The site on Schistosoma mansoni cathepsin C poses a mixed chemical problem. Built largely from loops, it sets aromatic rings and prolines beside acidic side chains, asparagines and a lysine. A binder has to cover the greasy parts while leaving the polar groups with partners or access to water.

The target sequence is: LPLEFDWTSPPDGSRSPVTPIRNQGICGSCYASPSAAALEARIRLVSNFSEQPILSPQTVVDCSPYSEGCNGGFPFLIAGKYGEDFGLPQKIVIPYTGEDTGKCTVSKNCTRYYTTDYSYIGGYYGATNEKLMQLELISNGPFPVGFEVYEDFQFYKEGIYHHTTVQTDHYNFNPFELTNHAVLLVGYGVDKLSGEPYWKVKNSWGVEWGEQGYFRILRGTDECGVESLGVRFDPVL

We start from this helical, 65-residue minibinder: NKEERIKMKQRKIEAVLDMLLEIAEHGPEEGLMFIKSFLNRLNEEEREYGIKFIIKYIKEKAEKQ

The two are predicted to dock like this:
Amino acid sequence: LPLEFDWTSPPDGSRSPVTPIRNQGICGSCYASPSAAALEARIRLVSNFSEQPILSPQTVVDCSPYSEGCNGGFPFLIAGKYGEDFGLPQKIVIPYTGEDTGKCTVSKNCTRYYTTDYSYIGGYYGATNEKLMQLELISNGPFPVGFEVYEDFQFYKEGIYHHTTVQTDHYNFNPFELTNHAVLLVGYGVDKLSGEPYWKVKNSWGVEWGEQGYFRILRGTDECGVESLGVRFDPVL
Amino acid sequence: NKEERIKMKQRKIEAVLDMLLEIAEHGPEEGLMFIKSFLNRLNEEEREYGIKFIIKYIKEKAEKQ
Repeated sequence: LPLEFDWTSPPDGSRSPVTPIRNQGICGSCYASPSAAALEARIRLVSNFSEQPILSPQTVVDCSPYSEGCNGGFPFLIAGKYGEDFGLPQKIVIPYTGEDTGKCTVSKNCTRYYTTDYSYIGGYYGATNEKLMQLELISNGPFPVGFEVYEDFQFYKEGIYHHTTVQTDHYNFNPFELTNHAVLLVGYGVDKLSGEPYWKVKNSWGVEWGEQGYFRILRGTDECGVESLGVRFDPVL
Repeated sequence: NKEERIKMKQRKIEAVLDMLLEIAEHGPEEGLMFIKSFLNRLNEEEREYGIKFIIKYIKEKAEKQ
């Protein structure tokens, strides 16, 4: 495994499959944004950029029976199950508004992009670890992760995030509460000054937040559960 | 309409429970905690639907053995 790898700036100089930063606004659609972004990236990689869709998180908000619109959901059920059962249409079909009107207006006849073979990384929840996440990232592209958000995360500006007042315990942590956060894992590395290993993560709070819309979080200790909740899938082309 | 909302809620309940039941197959104590937490957030009618789904799931798994 390389010491660092970053899909936003691939080490071989090749084109990045990572799509632009989204802003979910006040809508609790954080599960939908990284699910769409992961599929966008994986389609680009598998198709060698012959297909470059921009997908519609708003369709997930409006239409998914596997989630609660602006009130939460899980990437496993969206990038996985919804992608498998219904597929995601492009942004041009339903642009993002961040509103949950309770109405699904998308045509059944529109082009949709499907997923298959989804699971938590390692095969099931509890099998995920740092090394398997690094392998999945390099082999197959960016993927959604979840983590437990504490109050100090809202003040993140830069650097490697670490929640210093709580030691994460996998068995006491319930990542299936509707209010947890989901994001897109795009890279990893080691800070040259501190020696701290980190994940590079794409957030959905706009380009002005954090490090140009991204953040880094401590790697190797399941910080906030971030190494327990990775979801893998294959795009269907 | 009301019937469509009920059906959507039921599909969501099934999807979440199916995910949590698979988790419980590999980690029963932790998975049971997740299932209990989810069921406790449902109203009485939704919880009853969820319990019926769990029973159906268990029966189908036993028949495949």

Every structure and shift in binding described here comes from computation, not experiment. Each mutant is built on the best design so far, and mutations are always in the binder.

## Positions 8 and 12

M8 rests on target P65, while K12 lies against target Y66 and forms a salt bridge with E68. Does M8->R/K12->Y help or hurt? It is predicted to help, and both mutations carry forward.

R8 reaches the target's V61 backbone and D100. Y12 keeps a backbone hydrogen bond to target P65 and spreads across Y66, S67 and E68, coverage that may outweigh the lost salt bridge.

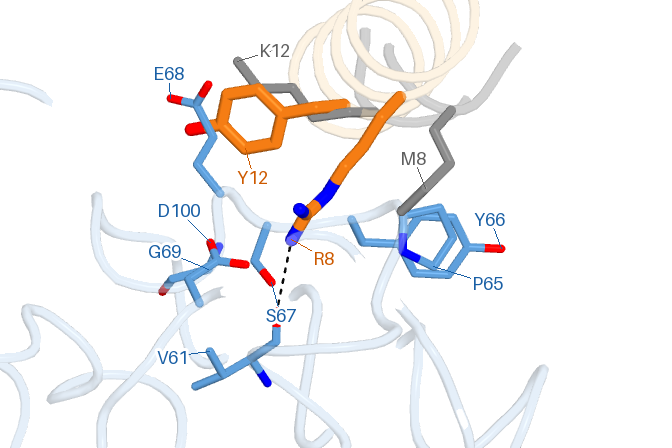
M8->R/K12->Y near target V61, P65, Y66, E68 and D100, with old side chains gray, new ones orange and target residues blue. Dashes in these pictures mark polar contacts in a single prediction; a bond that most other predictions lack is treated as absent in the text.

## Methionine at 8

R8 now bonds to target V61 and D100. What does R8->M do to binding? Essentially nothing, in the prediction, so R8 stays. Methionine only grazes target S64 and P65. Since this mutant differs from the start by Y12 alone, the tyrosine probably explains the earlier gain.

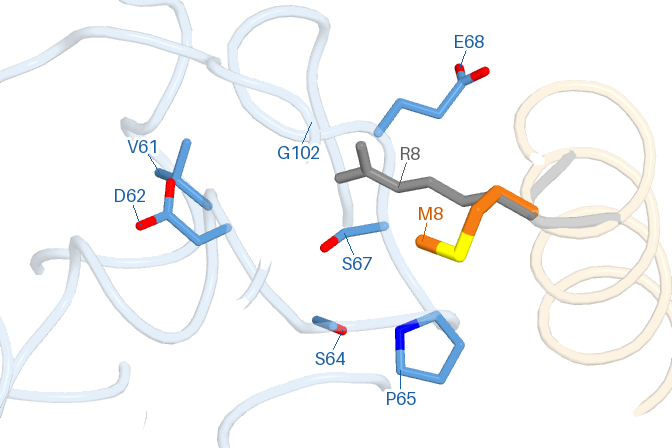
R8->M near target V61, S64 and P65.

## Two isoleucines

A15 nestles against target Y66 and L77, and M33 touches target N172. Is A15I's pairing with a second isoleucine, A15->I/M33->I, a better binder? No, it is predicted to be slightly poorer.

I15 adds target K81 and I33 brushes target N174, but binder Y12 loses its backbone hydrogen bond. A branched side chain at 15 may nudge the helix away, though neither mutation is isolated.

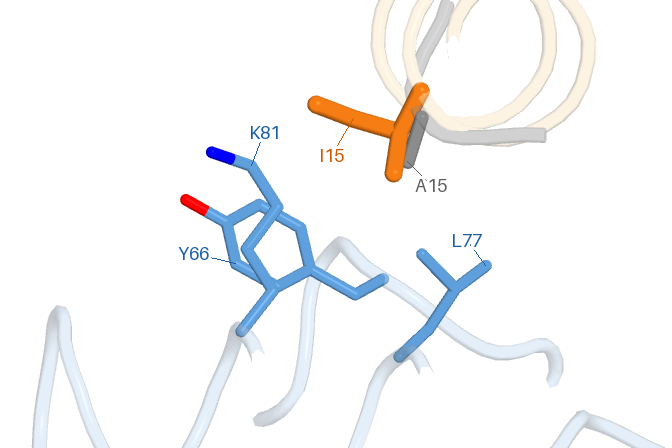
A15->I beside target Y66, L77 and K81.

## Positions 33 and 37

S37 hydrogen-bonds to target N174 and E177, a turn along from binder M33. If we make M33->I/S37->Y, do we lose affinity? No, predicted affinity is kept. I33 leaves the interface, while Y37 retains both of serine's partners, which may explain the tie.

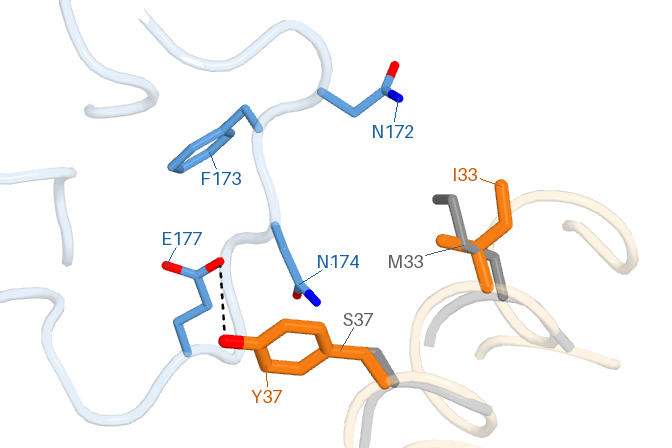
M33->I/S37->Y near target N172, N174 and E177.

## Positions 11 and 37

R11 leans on target P65, and S37 bonds to target N174 and E177. Does R11->Y/S37->K improve binding? No, modelled binding is worse.

Y11 still meets the proline and K37 pairs with target E177, but binder M19 loses target F176. The new salt bridge may not repay the disturbed hydrophobic packing.

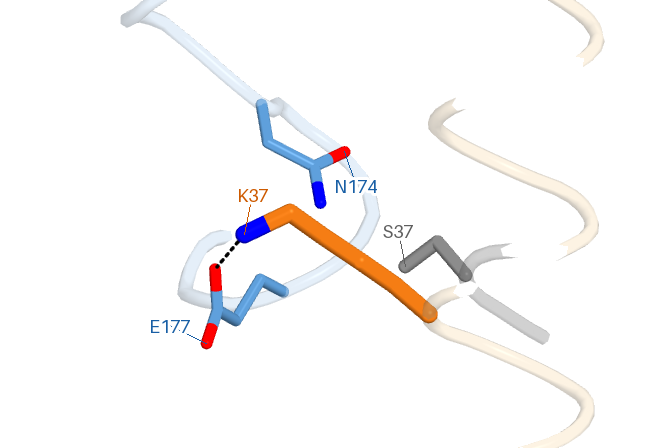
S37->K beside target N174 and E177.

## Positions 23 and 33

I23 sits against target Y125 and F176, and M33 against target N172. Does I23->L/M33->I help or hurt? The prediction says it hurts.

L23 touches the same rings, yet binder Y12 loses its backbone bond and binder F34 slips off target P175. Since I33 is tolerated alongside Y37, leucine's different shape is the likelier cause.

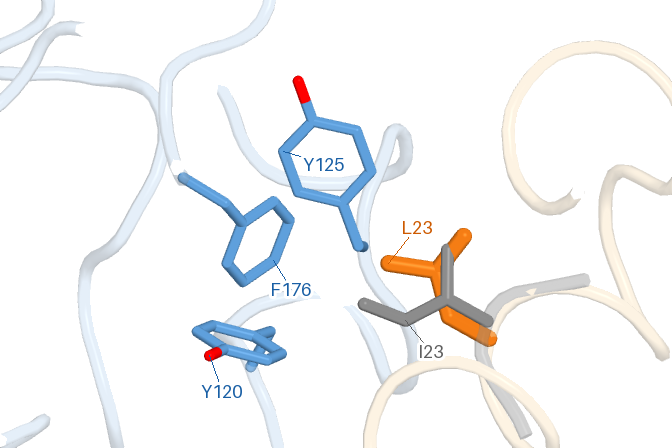
I23->L among target Y120, Y125 and F176.

## The third helix

Neither E45 nor E60 has a lasting partner on the target. How does E45->D/E60->R affect binding? It has no real predicted effect. The replacements also stay clear, presumably because this helix lies outside the interface.

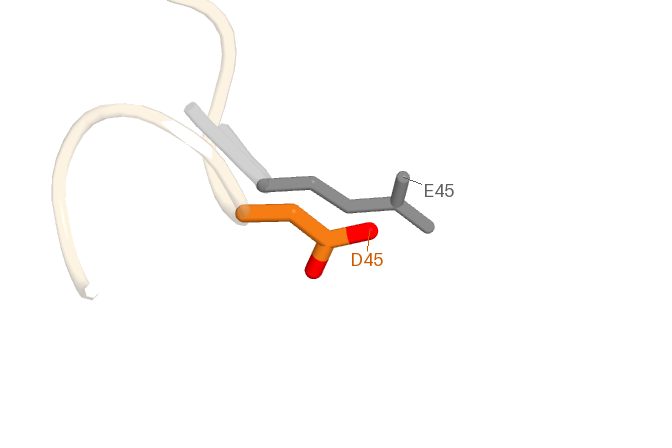
E45->D, with no target residue close enough to draw.

## Position 22

E22 does not engage the target. Is the E22->D version a better binder? No, the two are computed to be on par. Aspartate keeps the charge and also finds no partner, so length seems unimportant here.

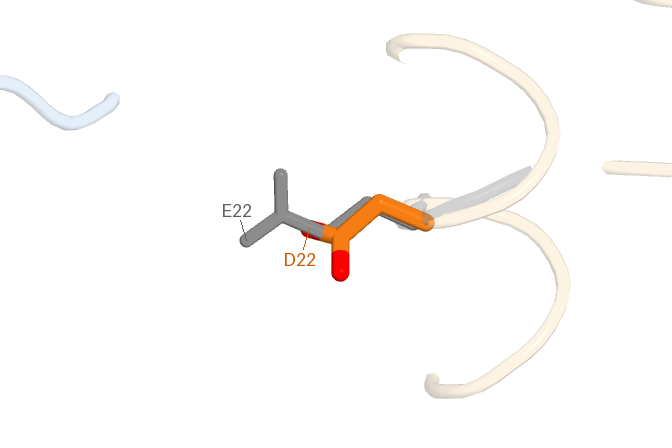
E22->D, with no target residue nearby.

## Positions 30 and 33

E30 skims target Y125, and M33 meets target N172. Does E30->I/M33->E cost affinity? No, it is expected to hold. I30 makes no lasting contact and E33 only brushes that asparagine, suggesting neither original side chain contributes much.

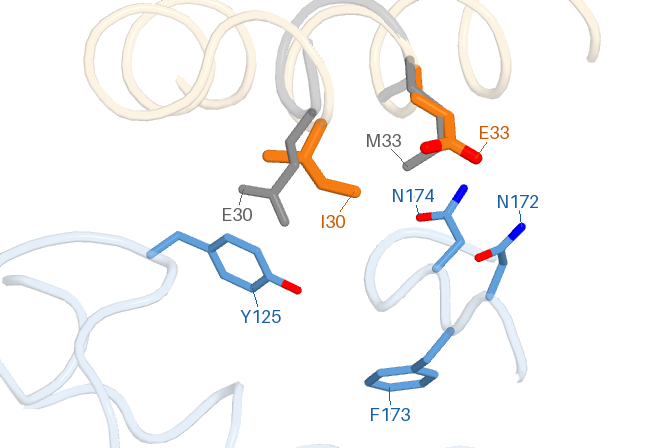
E30->I/M33->E near target Y125, N172 and N174.

## Positions 26 and 37

H26 lies on target Y124, while S37 bonds to target N174 and E177. Does H26->D/S37->R tighten binding? No, predicted binding weakens.

D26 keeps the tyrosine contact, and R37 trades serine's hydrogen bonds for one to the target's N172 backbone. A carboxylate against a ring may be costly, as may arginine's bulk, and this pair cannot separate them.

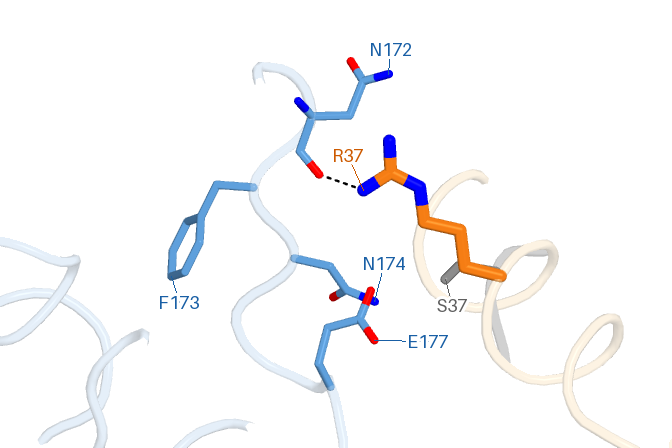
S37->R near target N172, N174 and E177.

## Two charges on the second helix

M33 and S37 both touch the target loop spanning N172 to E177. Does M33->E/S37->K help or hurt? Neither, by the prediction. E33 loses contact and K37 only skims the loop. Tolerance of lysine here points toward Y11 as the trouble in R11->Y/S37->K.

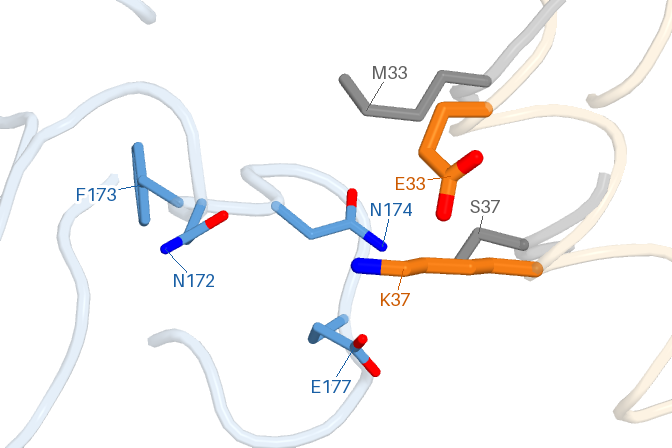
M33->E/S37->K near target N172, N174 and E177.

## Positions 5 and 38

R5 and F38 make no regular contact with the target. What does R5->E/F38->L mean for binding? No appreciable change is predicted, probably because neither replacement reaches the target either.

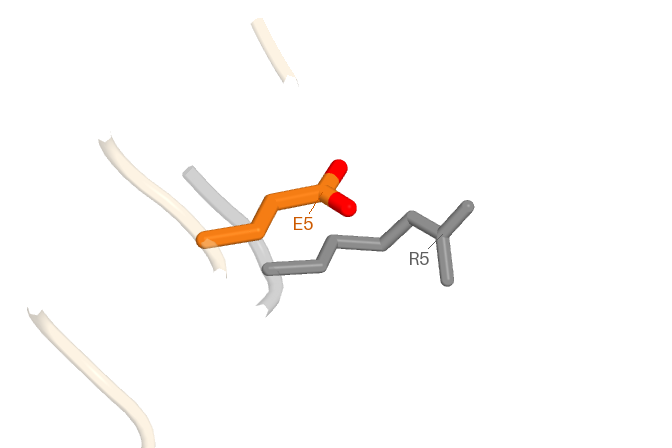
R5->E, with no target residue in range.

## Positions 21 and 30

L21 has no target partner, and E30 only brushes target Y125. Is L21->N/E30->P the better binder? No, it is modelled as poorer.

Neither new residue engages the target, so direct contacts explain little. The fold may suffer instead, since asparagine replaces a hydrophobic side chain and proline can strain a helix.

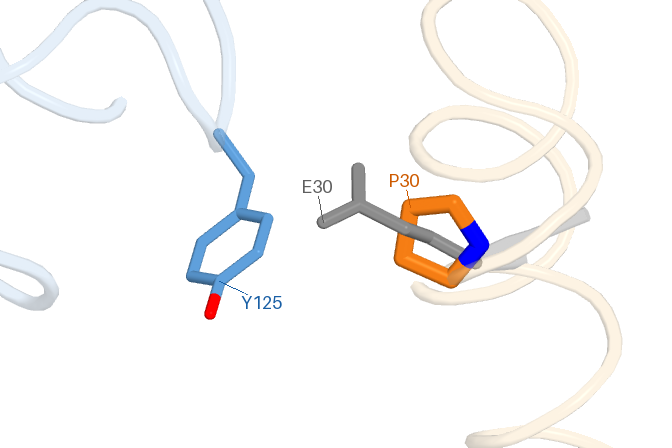
E30->P near target Y125.

## Asparagine at 8

R8 still reaches target V61 and D100. If we make R8->N, does affinity fall? No, computed affinity holds. N8 makes just a glancing contact with target P65, again suggesting that arginine's polar bonds are dispensable.

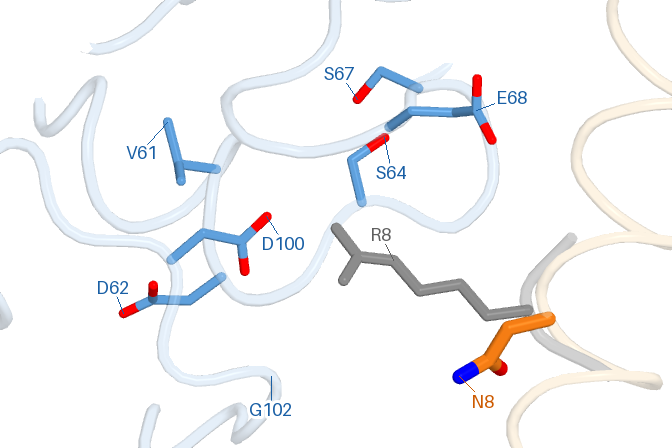
R8->N near target V61, S64 and D100.

## Positions 9 and 45

K9 forms a salt bridge with target E68, while E45 sits outside the interface. Does K9->R/E45->D bind better? No, predicted binding stays about the same. R9 preserves the bridge, so either positive side chain appears to serve.

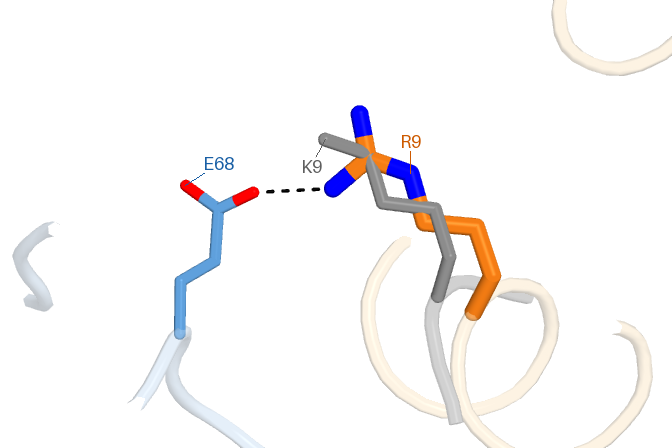
K9->R beside target E68.

## Positions 11 and 33

R11 touches target P65, and M33 touches target N172. Does R11->M/M33->Y help or hurt? It is predicted to help slightly, and becomes the best design so far.

M11 stays on the proline, while Y33 settles against target N174. A flexible, uncharged chain may suit proline, and a flat ring may suit the amide, but neither mutation can claim the gain alone.

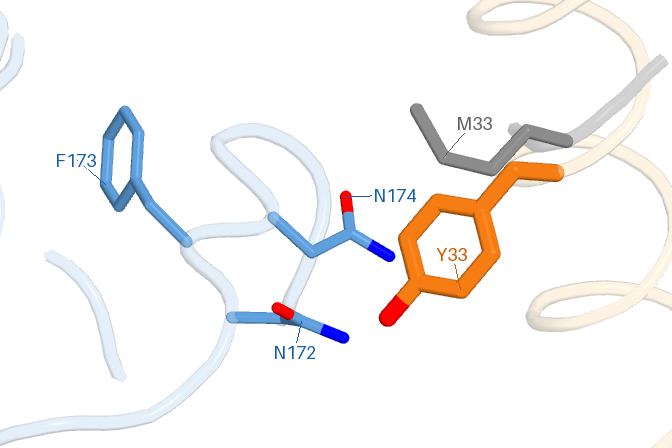
M33->Y near target N172, F173 and N174.

## Rings at 8 and 33

R8 now bonds to the target backbone at D62 and S64, and Y33 rests on target N174. What does R8->Y/Y33->H do to binding? The prediction is essentially unchanged. Y8 lies against target P65 and H33 only grazes N174, so both binder positions seem permissive.

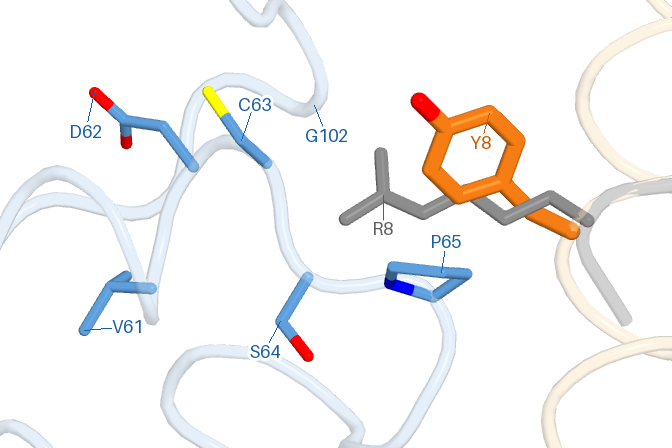
R8->Y near target D62, S64 and P65.

## Threonine at 26

H26 sits against target Y124. Is H26->T a better binder? No, the two are predicted to be level. Threonine keeps the contact, which apparently needs no ring.

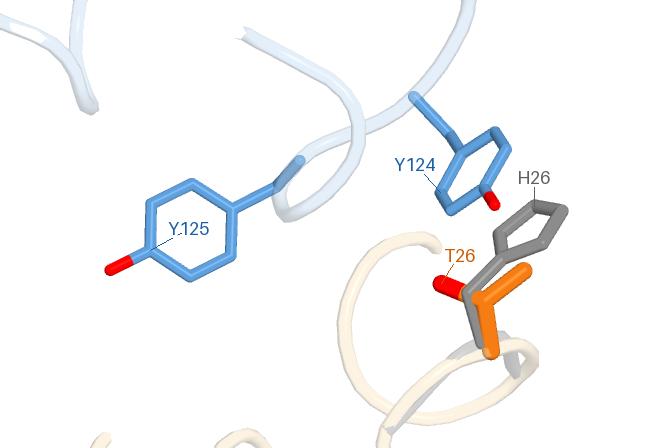
H26->T beside target Y124 and Y125.

## Position 18

D18 has no consistent target partner. If we make D18->E, do we lose affinity? No, we gain a little predicted affinity, and the mutation is kept. E18 forms a salt bridge with target K81, most likely because one extra methylene brings the charge within reach.

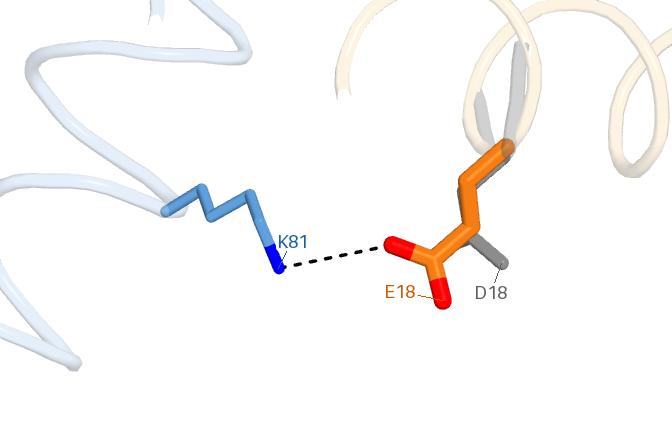
D18->E beside target K81.

## What this target wants

The best design overall carries M8->R/R11->M/K12->Y/D18->E/M33->Y. It is predicted to bind far better than the start, with a confidently modelled interface.

Its sequence is: NKEERIKRKQMYIEAVLEMLLEIAEHGPEEGLYFIKSFLNRLNEEEREYGIKFIIKYIKEKAEKQ

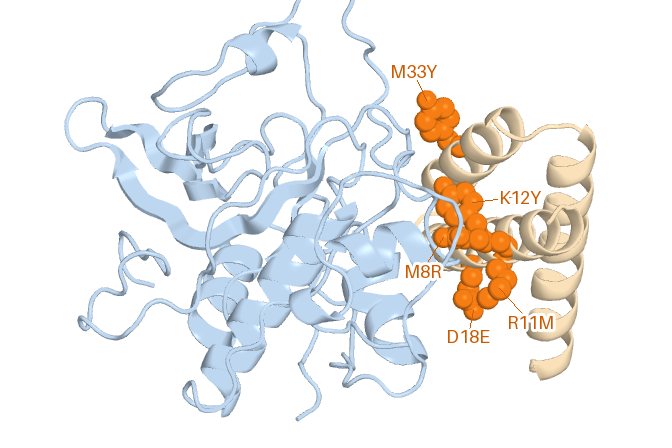
The final complex, with the target pale blue, the binder pale orange and side chains that differ from the start as orange spheres.

The predictions favor a first helix that hugs the target's P65 to E68 loop, with tyrosine at binder position 12. They also favor a positive side chain at 9 for target E68, and glutamate at 18 to reach target K81. Methionine at 11 and tyrosine at 33 add a little as a pair.

Binder M19, L20, I23 and F34 form the modelled hydrophobic centre around target F176, although only 23 is varied here, and isoleucine looks preferable to leucine. Binder positions 8 and 33 accept many side chains, and 37 accepts several.

The predictions argue against extra bulk at 15, tyrosine at 11, aspartate at 26 with arginine at 37, and asparagine at 21 with proline at 30. Each of these warnings, like the one about leucine at 23, comes from a double mutant, so blame on any single residue remains an inference.